The starting design was a helical minibinder of 67 residues, set against the strands and loops of a YdhG-like domain-containing protein.

Target sequence: MKPTAGDVDEFLAKTSPEQRRRDAETMTAILREITGREPVLWGSIVGFGACHYRYPTGTEGDSPILAFAARKKATTVYLLDGIDAHTGDLATLGPHQTGRGCLYLGDVDATDRAVLRSLLAESYRRVVDNAVPGAEITVTD

Starting binder sequence: FNMDEKEFEKLYKSIIKKYGIPSSVAAMIFHSLEFRDYMEKNGLSVKDMPEEFVKFAKSQGIKLKKN

A model of the two together, with the target as the first chain:
Amino acid sequence: MKPTAGDVDEFLAKTSPEQRRRDAETMTAILREITGREPVLWGSIVGFGACHYRYPTGTEGDSPILAFAARKKATTVYLLDGIDAHTGDLATLGPHQTGRGCLYLGDVDATDRAVLRSLLAESYRRVVDNAVPGAEITVTD
Amino acid sequence: FNMDEKEFEKLYKSIIKKYGIPSSVAAMIFHSLEFRDYMEKNGLSVKDMPEEFVKFAKSQGIKLKKN
């Protein structure tokens, strides 16, 4: 995966329905604050920062440090450090579902905002500190 | 083409066991419109996994190595 060209503000403005757009604006504000970075498109994914990962198998590639996508049924939050690292915060977050490496939010405003920020800040710190188990991570943006 | 979360879970476990791709990256690819379009354009389905997922991921610049 690589960053793509595109105007993030135009992309977000075209996001529908309104629930997805409102949640995308909220997530952008939160992630800008946590990461100190401006959003960058990775196709249809809104990414914050960039890193290179390498696993012992020799598998390697690029990823945003934190990212979300406005998907039809949910705001999907992608966590490079995985879901299992966040079991405590997930227990008190409010309404959500999880998938492999991702968190599904039907309504960002229904979450406990302090818990959501804590979860995201912890993931950010773990990635930028090269503290994701089994991975060698280098921040590249 | 549409694959439910249970089918993705099975695919994901197979891919992680063999290739060590980050779970969030695999999810980003699996959820992407680009991957969906790839599957539809080529008439592919769940039965073509994990091979077609791996092929697409490599086209996206991921270097995948087997365990």

All structures and binding effects described here were computed, and none was measured.

The binder's second helix lay across the target's Tyr53, Tyr78 and Tyr104, with its Met28 nestled among the target's Met1, Ile45, Pro64 and Tyr78. Its first helix faced the target's Arg100, and its tail ran alongside target residues Thr57 to Glu60. Each variant changed only the binder and was compared with the reference, the best design up to that point, which was initially the starting design.

The G20V, P22L, M28N variant showed greatly reduced predicted binding, with no reliable placement on the target. The binder's Gly20 and Pro22 had shaped a loop beside the target's Tyr55, and its Met28 had filled a largely nonpolar site. A shorter, polar asparagine probably suited that site badly, though the loop changes may have mattered as much.

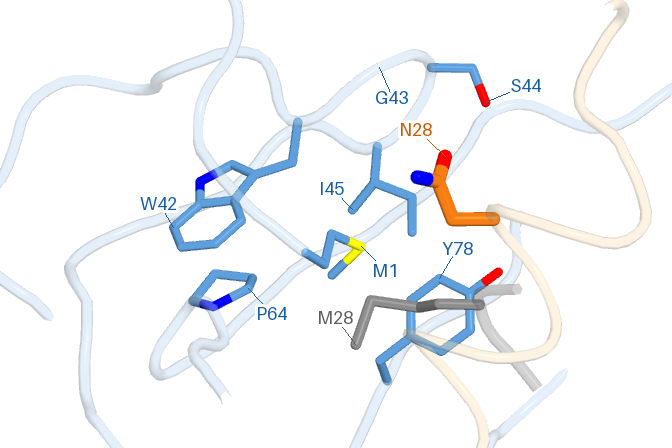
M28N near the target's Met1, Ile45, Pro64 and Tyr78, with the old side chain gray, the new one orange and target residues blue. Only one of the repeated predictions is pictured each time, with dashes for its possible hydrogen bonds; some don't hold up in repeat predictions, and the text doesn't count them.

Against the reference, Y12W, I21T and M28Y were predicted to make a far poorer binder, again without a dependable pose. The binder's Tyr12 had rested against the target's Arg100, while its Ile21 only grazed the target's Thr59. A rigid ring at position 28 may have fitted poorly where flexible methionine had sat, but that change was not isolated.

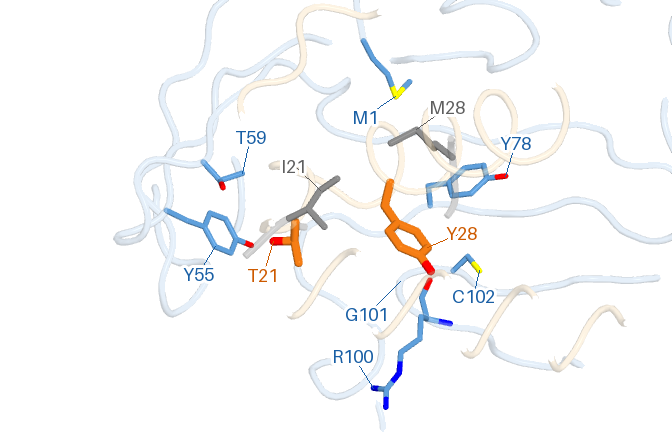
M28Y and I21T laid onto the earlier design's pose, with the target's Met1, Tyr55, Thr59 and Tyr78.

Summed up briefly, the prediction for E5H, Y19D and V25R was much worse. No trustworthy complex emerged. The binder's Glu5 had hydrogen-bonded to the target's Tyr104, its Tyr19 backbone to the target's Thr57 and Thr59, and its Val25 had touched the target's Tyr53. Replacing that small nonpolar side chain with a long, charged one was a plausible source of trouble.

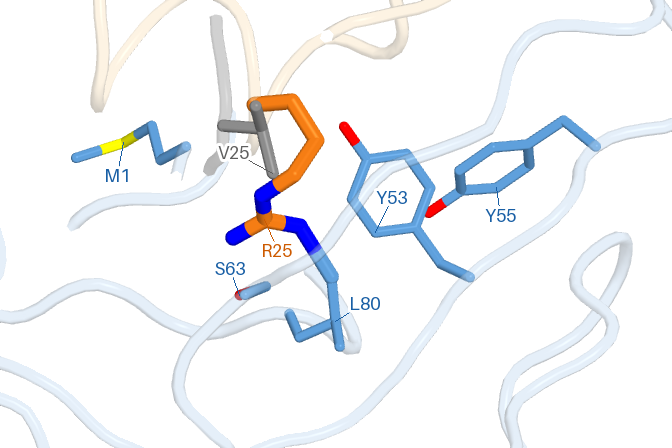
V25R with the target's Met1, Tyr53, Tyr55, Ser63 and Leu80.

Predicted binding after E5S, Q60L and K63L was about the same, and the reference stayed. The binder's Ser5 gave up the hydrogen bond to the target's Tyr104. Its new leucines at 60 and 63 kept their backbone bonds to the target's Met1 and Glu60, respectively, as main-chain pairing needs no particular side chain.

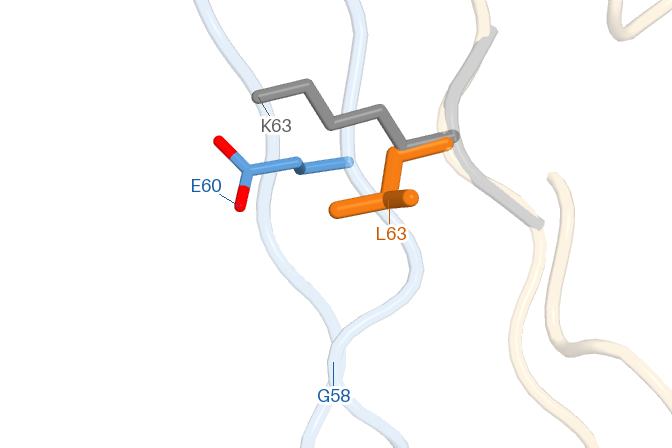
K63L beside the target's Gly58 and Glu60.

With I21N, I62R and K63R in place, the binder was expected to hold the target far more loosely. None of these positions kept a lasting contact, and the tail lost its hold on the target's Thr57, Gly58 and Glu60. The binder's two isoleucines had hardly touched the target, so their nonpolar bulk may have supported the binder's own shape.

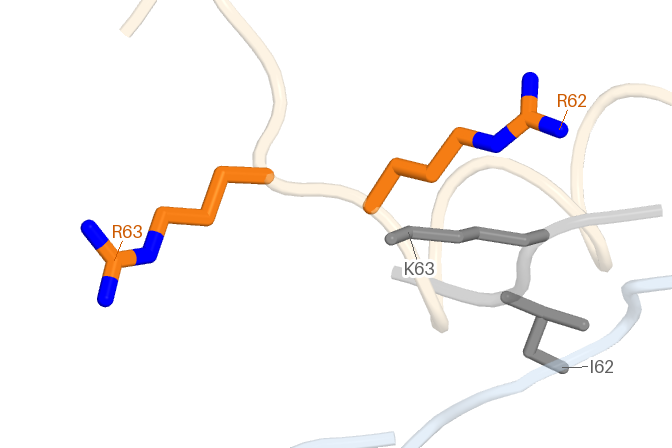
I62R and K63R, with the old binder laid onto the new pose and no target residue near enough to draw.

The E9D, K63D, K65M variant showed essentially unchanged predicted binding and was not kept. The binder's Asp9 preserved the salt bridge to the target's Arg100. Its Asp63 still paired backbones with the target's Glu60, despite their like charges. Its Met65 lost a backbone bond to the target's Thr59, which its Leu64 now leaned against, perhaps in compensation.

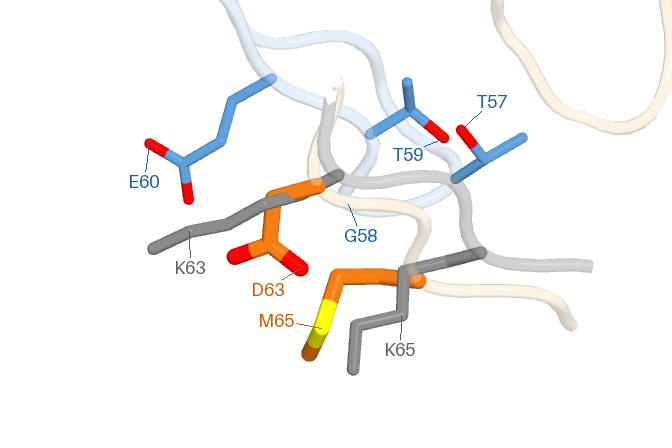
K63D and K65M along the target's Thr57, Gly58, Thr59 and Glu60.

Relative to the reference, E5D, P22W and S24T left a much poorer binder in the prediction. The binder's Trp22 reached further than proline, to the target's Ile137, and its Thr24 added a hydrogen bond to the backbone of the target's Leu79. However, its Asp5 and His31 were both out of contact with the target's Tyr104. The extra bulk may have shifted the helix, so new contacts in one place cost others elsewhere.

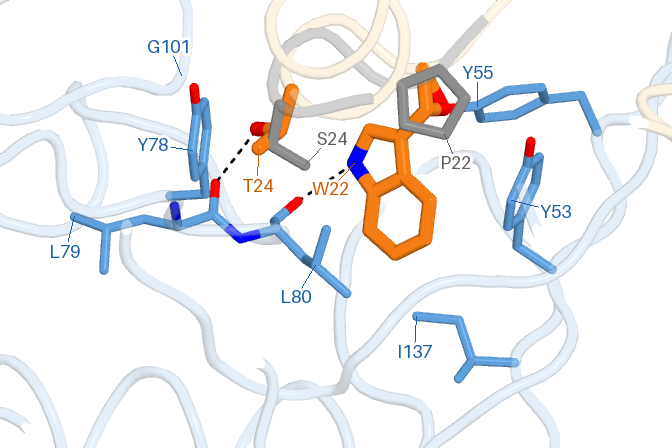
S24T and P22W among the target's Tyr53, Tyr55, Tyr78, Leu79, Leu80 and Ile137.

In a word, the computed outcome of E5L, F8I and K63E was worse. The binder's Leu5 and His31 made no hydrogen bond to the target's Tyr104, and its Ile8 lacked the contact phenylalanine had made with the target's Arg100. Its Glu63 sat near the target's Glu60, but aspartate had been tolerated there, so repulsion alone was an unconvincing explanation.

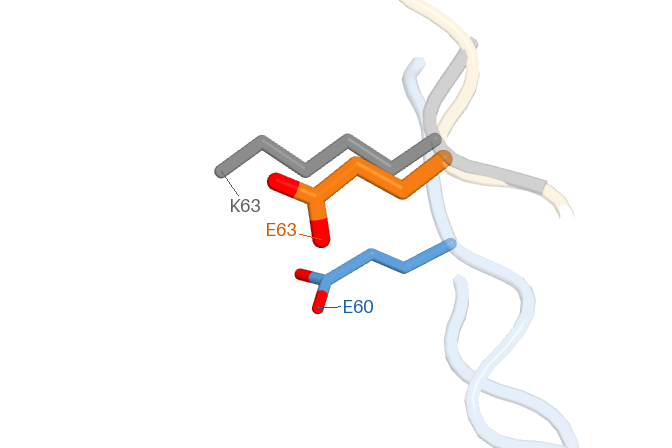
K63E next to the target's Glu60.

Modelled binding after E5A, Y19F and L64Q was weaker. The binder's Phe19 kept its backbone bond to the target's Thr59 but not to Thr57, and its Gln64 only brushed that stretch. Its Ala5 and His31 formed no hydrogen bond to the target's Tyr104. Since serine had been tolerated at position 5, the loss probably involved more than the missing glutamate.

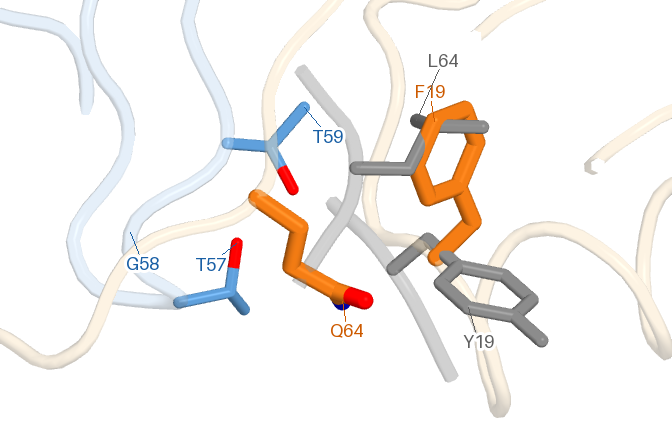
Y19F and L64Q near the target's Thr57, Gly58 and Thr59.

Once S24D, K63M and L64A were introduced, the binder was predicted to bind far more loosely, and it could not be placed with confidence. Its Ser24 had fitted against the target's Tyr78, Leu79 and Gly101, where a carboxylate would probably be costly to strip of water. The changes in the tail beside the target's Thr59 and Glu60 could also have contributed.

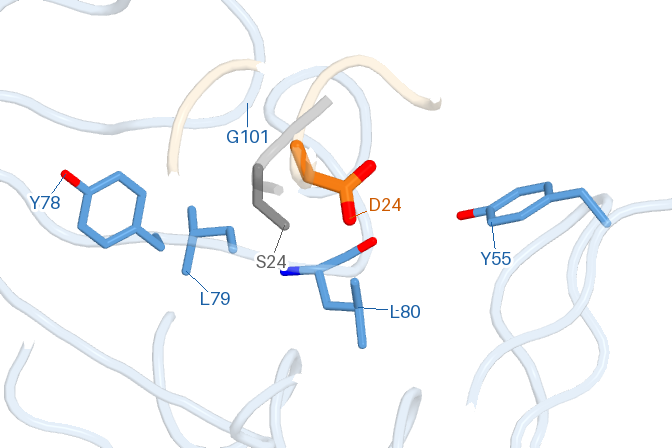
S24D with the target's Tyr55, Tyr78, Leu79, Leu80 and Gly101.

The I21L, S23A, H31Q variant showed improved predicted binding and became the reference. The binder's Gln31 kept hydrogen bonds to the target's Tyr78 and Tyr104, without the packing of the histidine ring. Its Ala23 stayed against the target's Arg100, and its Leu21 now lightly touched the target's Tyr53. Alanine favors helices and a flexible amide can adjust to its partners, so either might have helped.

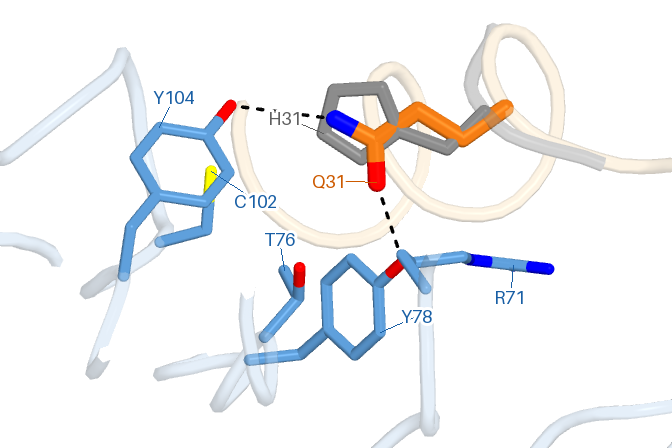
H31Q with the target's Arg71, Thr76, Tyr78, Cys102 and Tyr104.

Against this reference, E5L, V25A and Q31K were predicted to give a far poorer binder. The binder's Lys31 bonded to the target's Tyr104 and, through its backbone, to Arg71, but lost the bond to Tyr78. Unlike glutamine's amide, lysine's amine can only donate hydrogen bonds, and its charge may have been unwelcome near arginine. The binder's Ala25 still touched the target's Tyr53, but its Leu5 made no stable contact and its Met28 parted from the target's Met1.

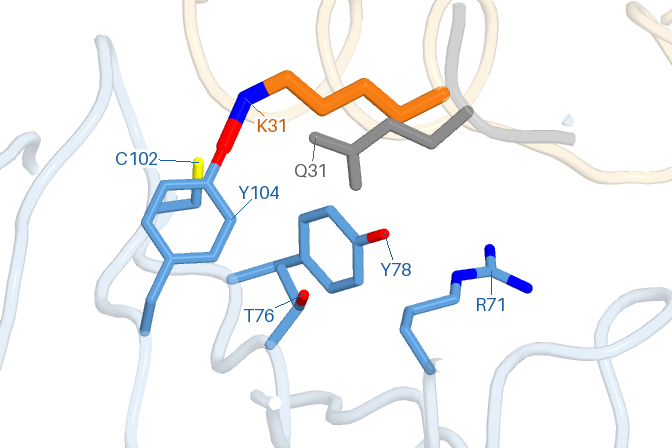
Q31K with the target's Arg71, Tyr78 and Tyr104.

The short verdict on K13W, P22T and A27M was much worse, as computed. The binder's Trp13 removed a positive charge near the target's Arg100 but scarcely met it. Its Thr22 hydrogen-bonded to the target's Tyr55 while giving up Tyr53 and Leu80. Its Met27 lay against the target's Arg100 and Cys102 rather than Tyr78, which its Ser24 also left. The longer side chain may have pushed the helix off that ring.

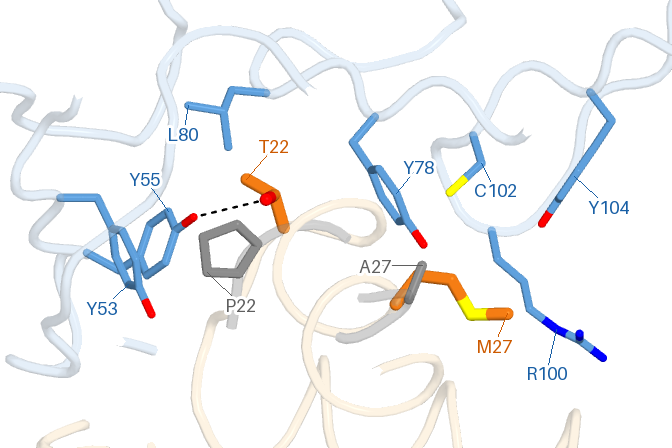
P22T and A27M among the target's Tyr53, Tyr55, Tyr78, Leu80, Arg100 and Cys102.

Binding after F8S, E9G and N67D was predicted to be weaker. The binder's Ser8 and Gly9 gave up the packing and salt bridge their predecessors had made with the target's Arg100, and its Asp67 left the target's Thr57. Glycine may also have loosened the first helix.

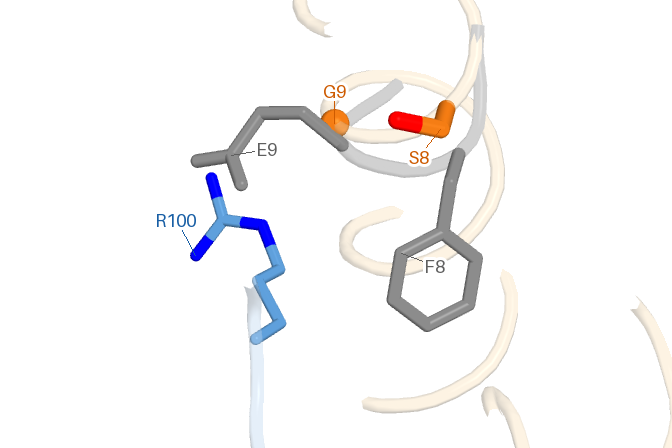
E9G and F8S beside the target's Arg100.

Carrying E5Q, L64A and K65R, the binder was expected to hold the target more loosely. Its Gln5 reproduced the contacts with the target's Tyr104, and its Ala64, like leucine, only skimmed the target's Thr59. Its Arg65 lost the backbone bond to that threonine and close contact with the target's Gly58, which suggested a less well seated tail.

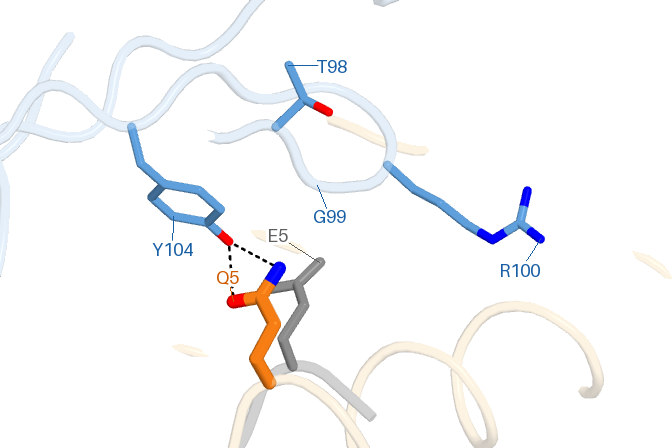
E5Q with the target's Thr98, Gly99, Arg100 and Tyr104.

The Y12Q, F30L, L33Y variant showed improved predicted binding and became the reference. The binder's Gln12 stayed against the target's Arg100 and added a hydrogen bond to its backbone. The binder's Lys13 and Ile16 now met that arginine as its Phe8 and Glu9 drew away, and its Glu5 lost the bond to the target's Tyr104. Its Tyr33 reached the target's Ser44, while position 30 stayed off the interface. The new contacts plausibly outweighed those lost, though no single change could be credited.

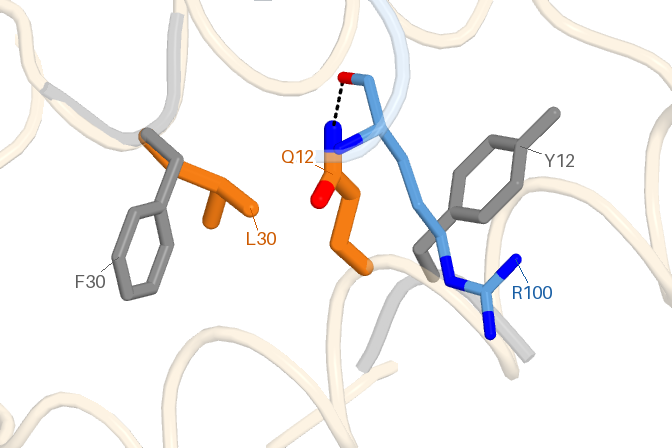
Y12Q and F30L, with the target's Arg100.

Compared with that reference, R36K, K58E and K66E left a better binder in the prediction, and all were carried forward. The binder's positions 36 and 58 had no lasting target contact before or after, and position 66 only brushed the target's Thr57. The net charge became more negative, but the contacts did not explain the gain.

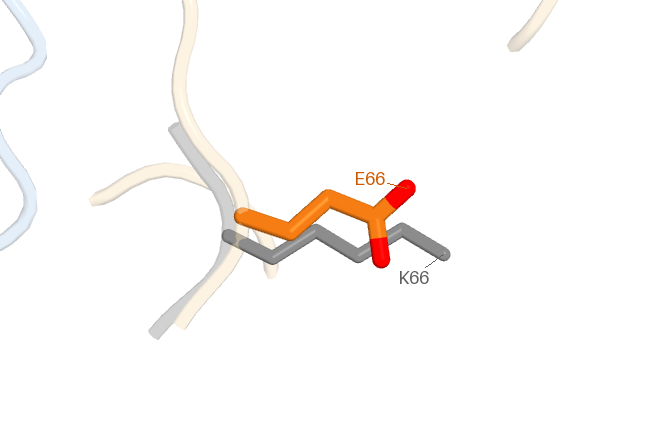
K66E, with no target residue near enough to draw.

In a word, Y19V, E34K and E66P were predicted to be worse. The binder's Val19 lost the backbone bonds to the target's Thr57 and Thr59, perhaps because a branched side chain disturbed the end of the helix. Its Lys34 lost glutamate's faint contact with the target's Gly43 and Ser44. Its Pro66 still grazed the target's Thr57, but its Asn67 drew away.

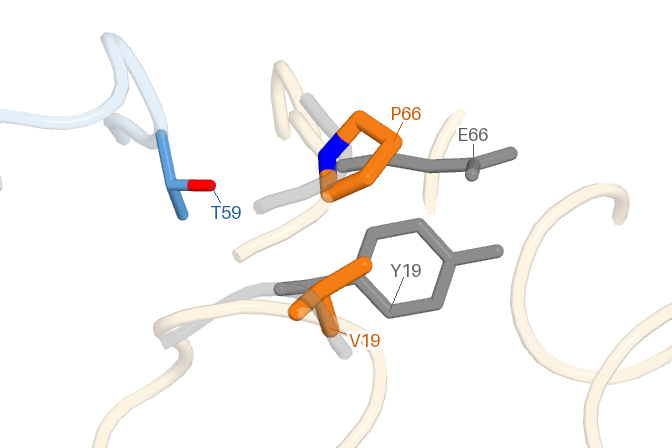
Y19V and E66P near the target's Thr59.

Computed binding after E9D, Q31S and K65E was about the same, so the reference stood. The binder's Asp9 restored a salt bridge to the target's Arg100. Its Ser31 hydrogen-bonded to the target's Arg71 and Tyr78, though no longer to Tyr104. Its Glu65 kept lysine's contacts with the target's Thr57 to Thr59, suggesting that they did not depend on a positive charge.

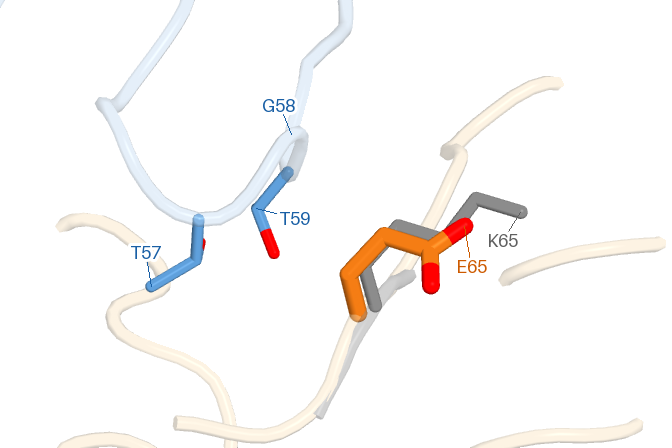
K65E along the target's Thr57, Gly58 and Thr59.

The best design overall combined I21L, S23A and H31Q with Y12Q, F30L and L33Y, and with R36K, K58E and K66E. It had a confidently modelled interface and was predicted to bind far better than the starting design.

Final binder sequence: FNMDEKEFEKLQKSIIKKYGLPASVAAMILQSYEFKDYMEKNGLSVKDMPEEFVKFAESQGIKLKEN

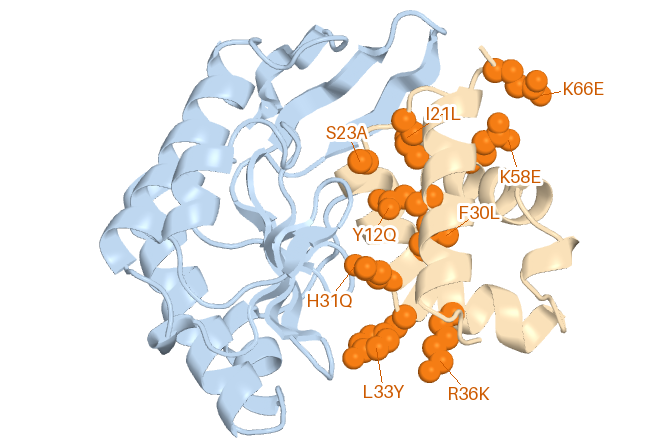
The whole final complex, with the target pale blue, the binder pale orange and side chains that differ from the start as orange spheres.

Because changes always came in groups, the lessons for single positions remained inferences. At the center, the predictions favored a close, mostly nonpolar fit. The binder's Pro22 and Val25 lay against the target's Tyr53, its small Ser24 and Ala27 against the target's Tyr78, and its flexible Met28 among the target's Met1, Ile45, Pro64 and Tyr78. Every variant that altered one of these binder positions fared far worse, so added bulk, buried charge and trimmed side chains all looked risky there.

Around that center, the predictions favored a neutral polar residue at binder position 31, able to hydrogen-bond to the target's Tyr78, with glutamine or serine preferable to lysine. They favored surrounding the target's Arg100 with the binder's Gln12, Lys13, Ile16 and Ala23, and reaching the target's Ser44 with a tyrosine at 33. The binder's Glu5 hydrogen bond and Glu9 salt bridge appeared dispensable.

Along target residues Thr57 to Glu60, the predictions favored preserving backbone hydrogen bonds from binder positions 19, 63 and 65. The last two accepted several side chains, although variants with arginine at either lost ground. Replacing the binder's Tyr19, Ile62 or Leu64 always accompanied weaker predicted binding, so the safer choice was to keep those large, hydrophobic side chains.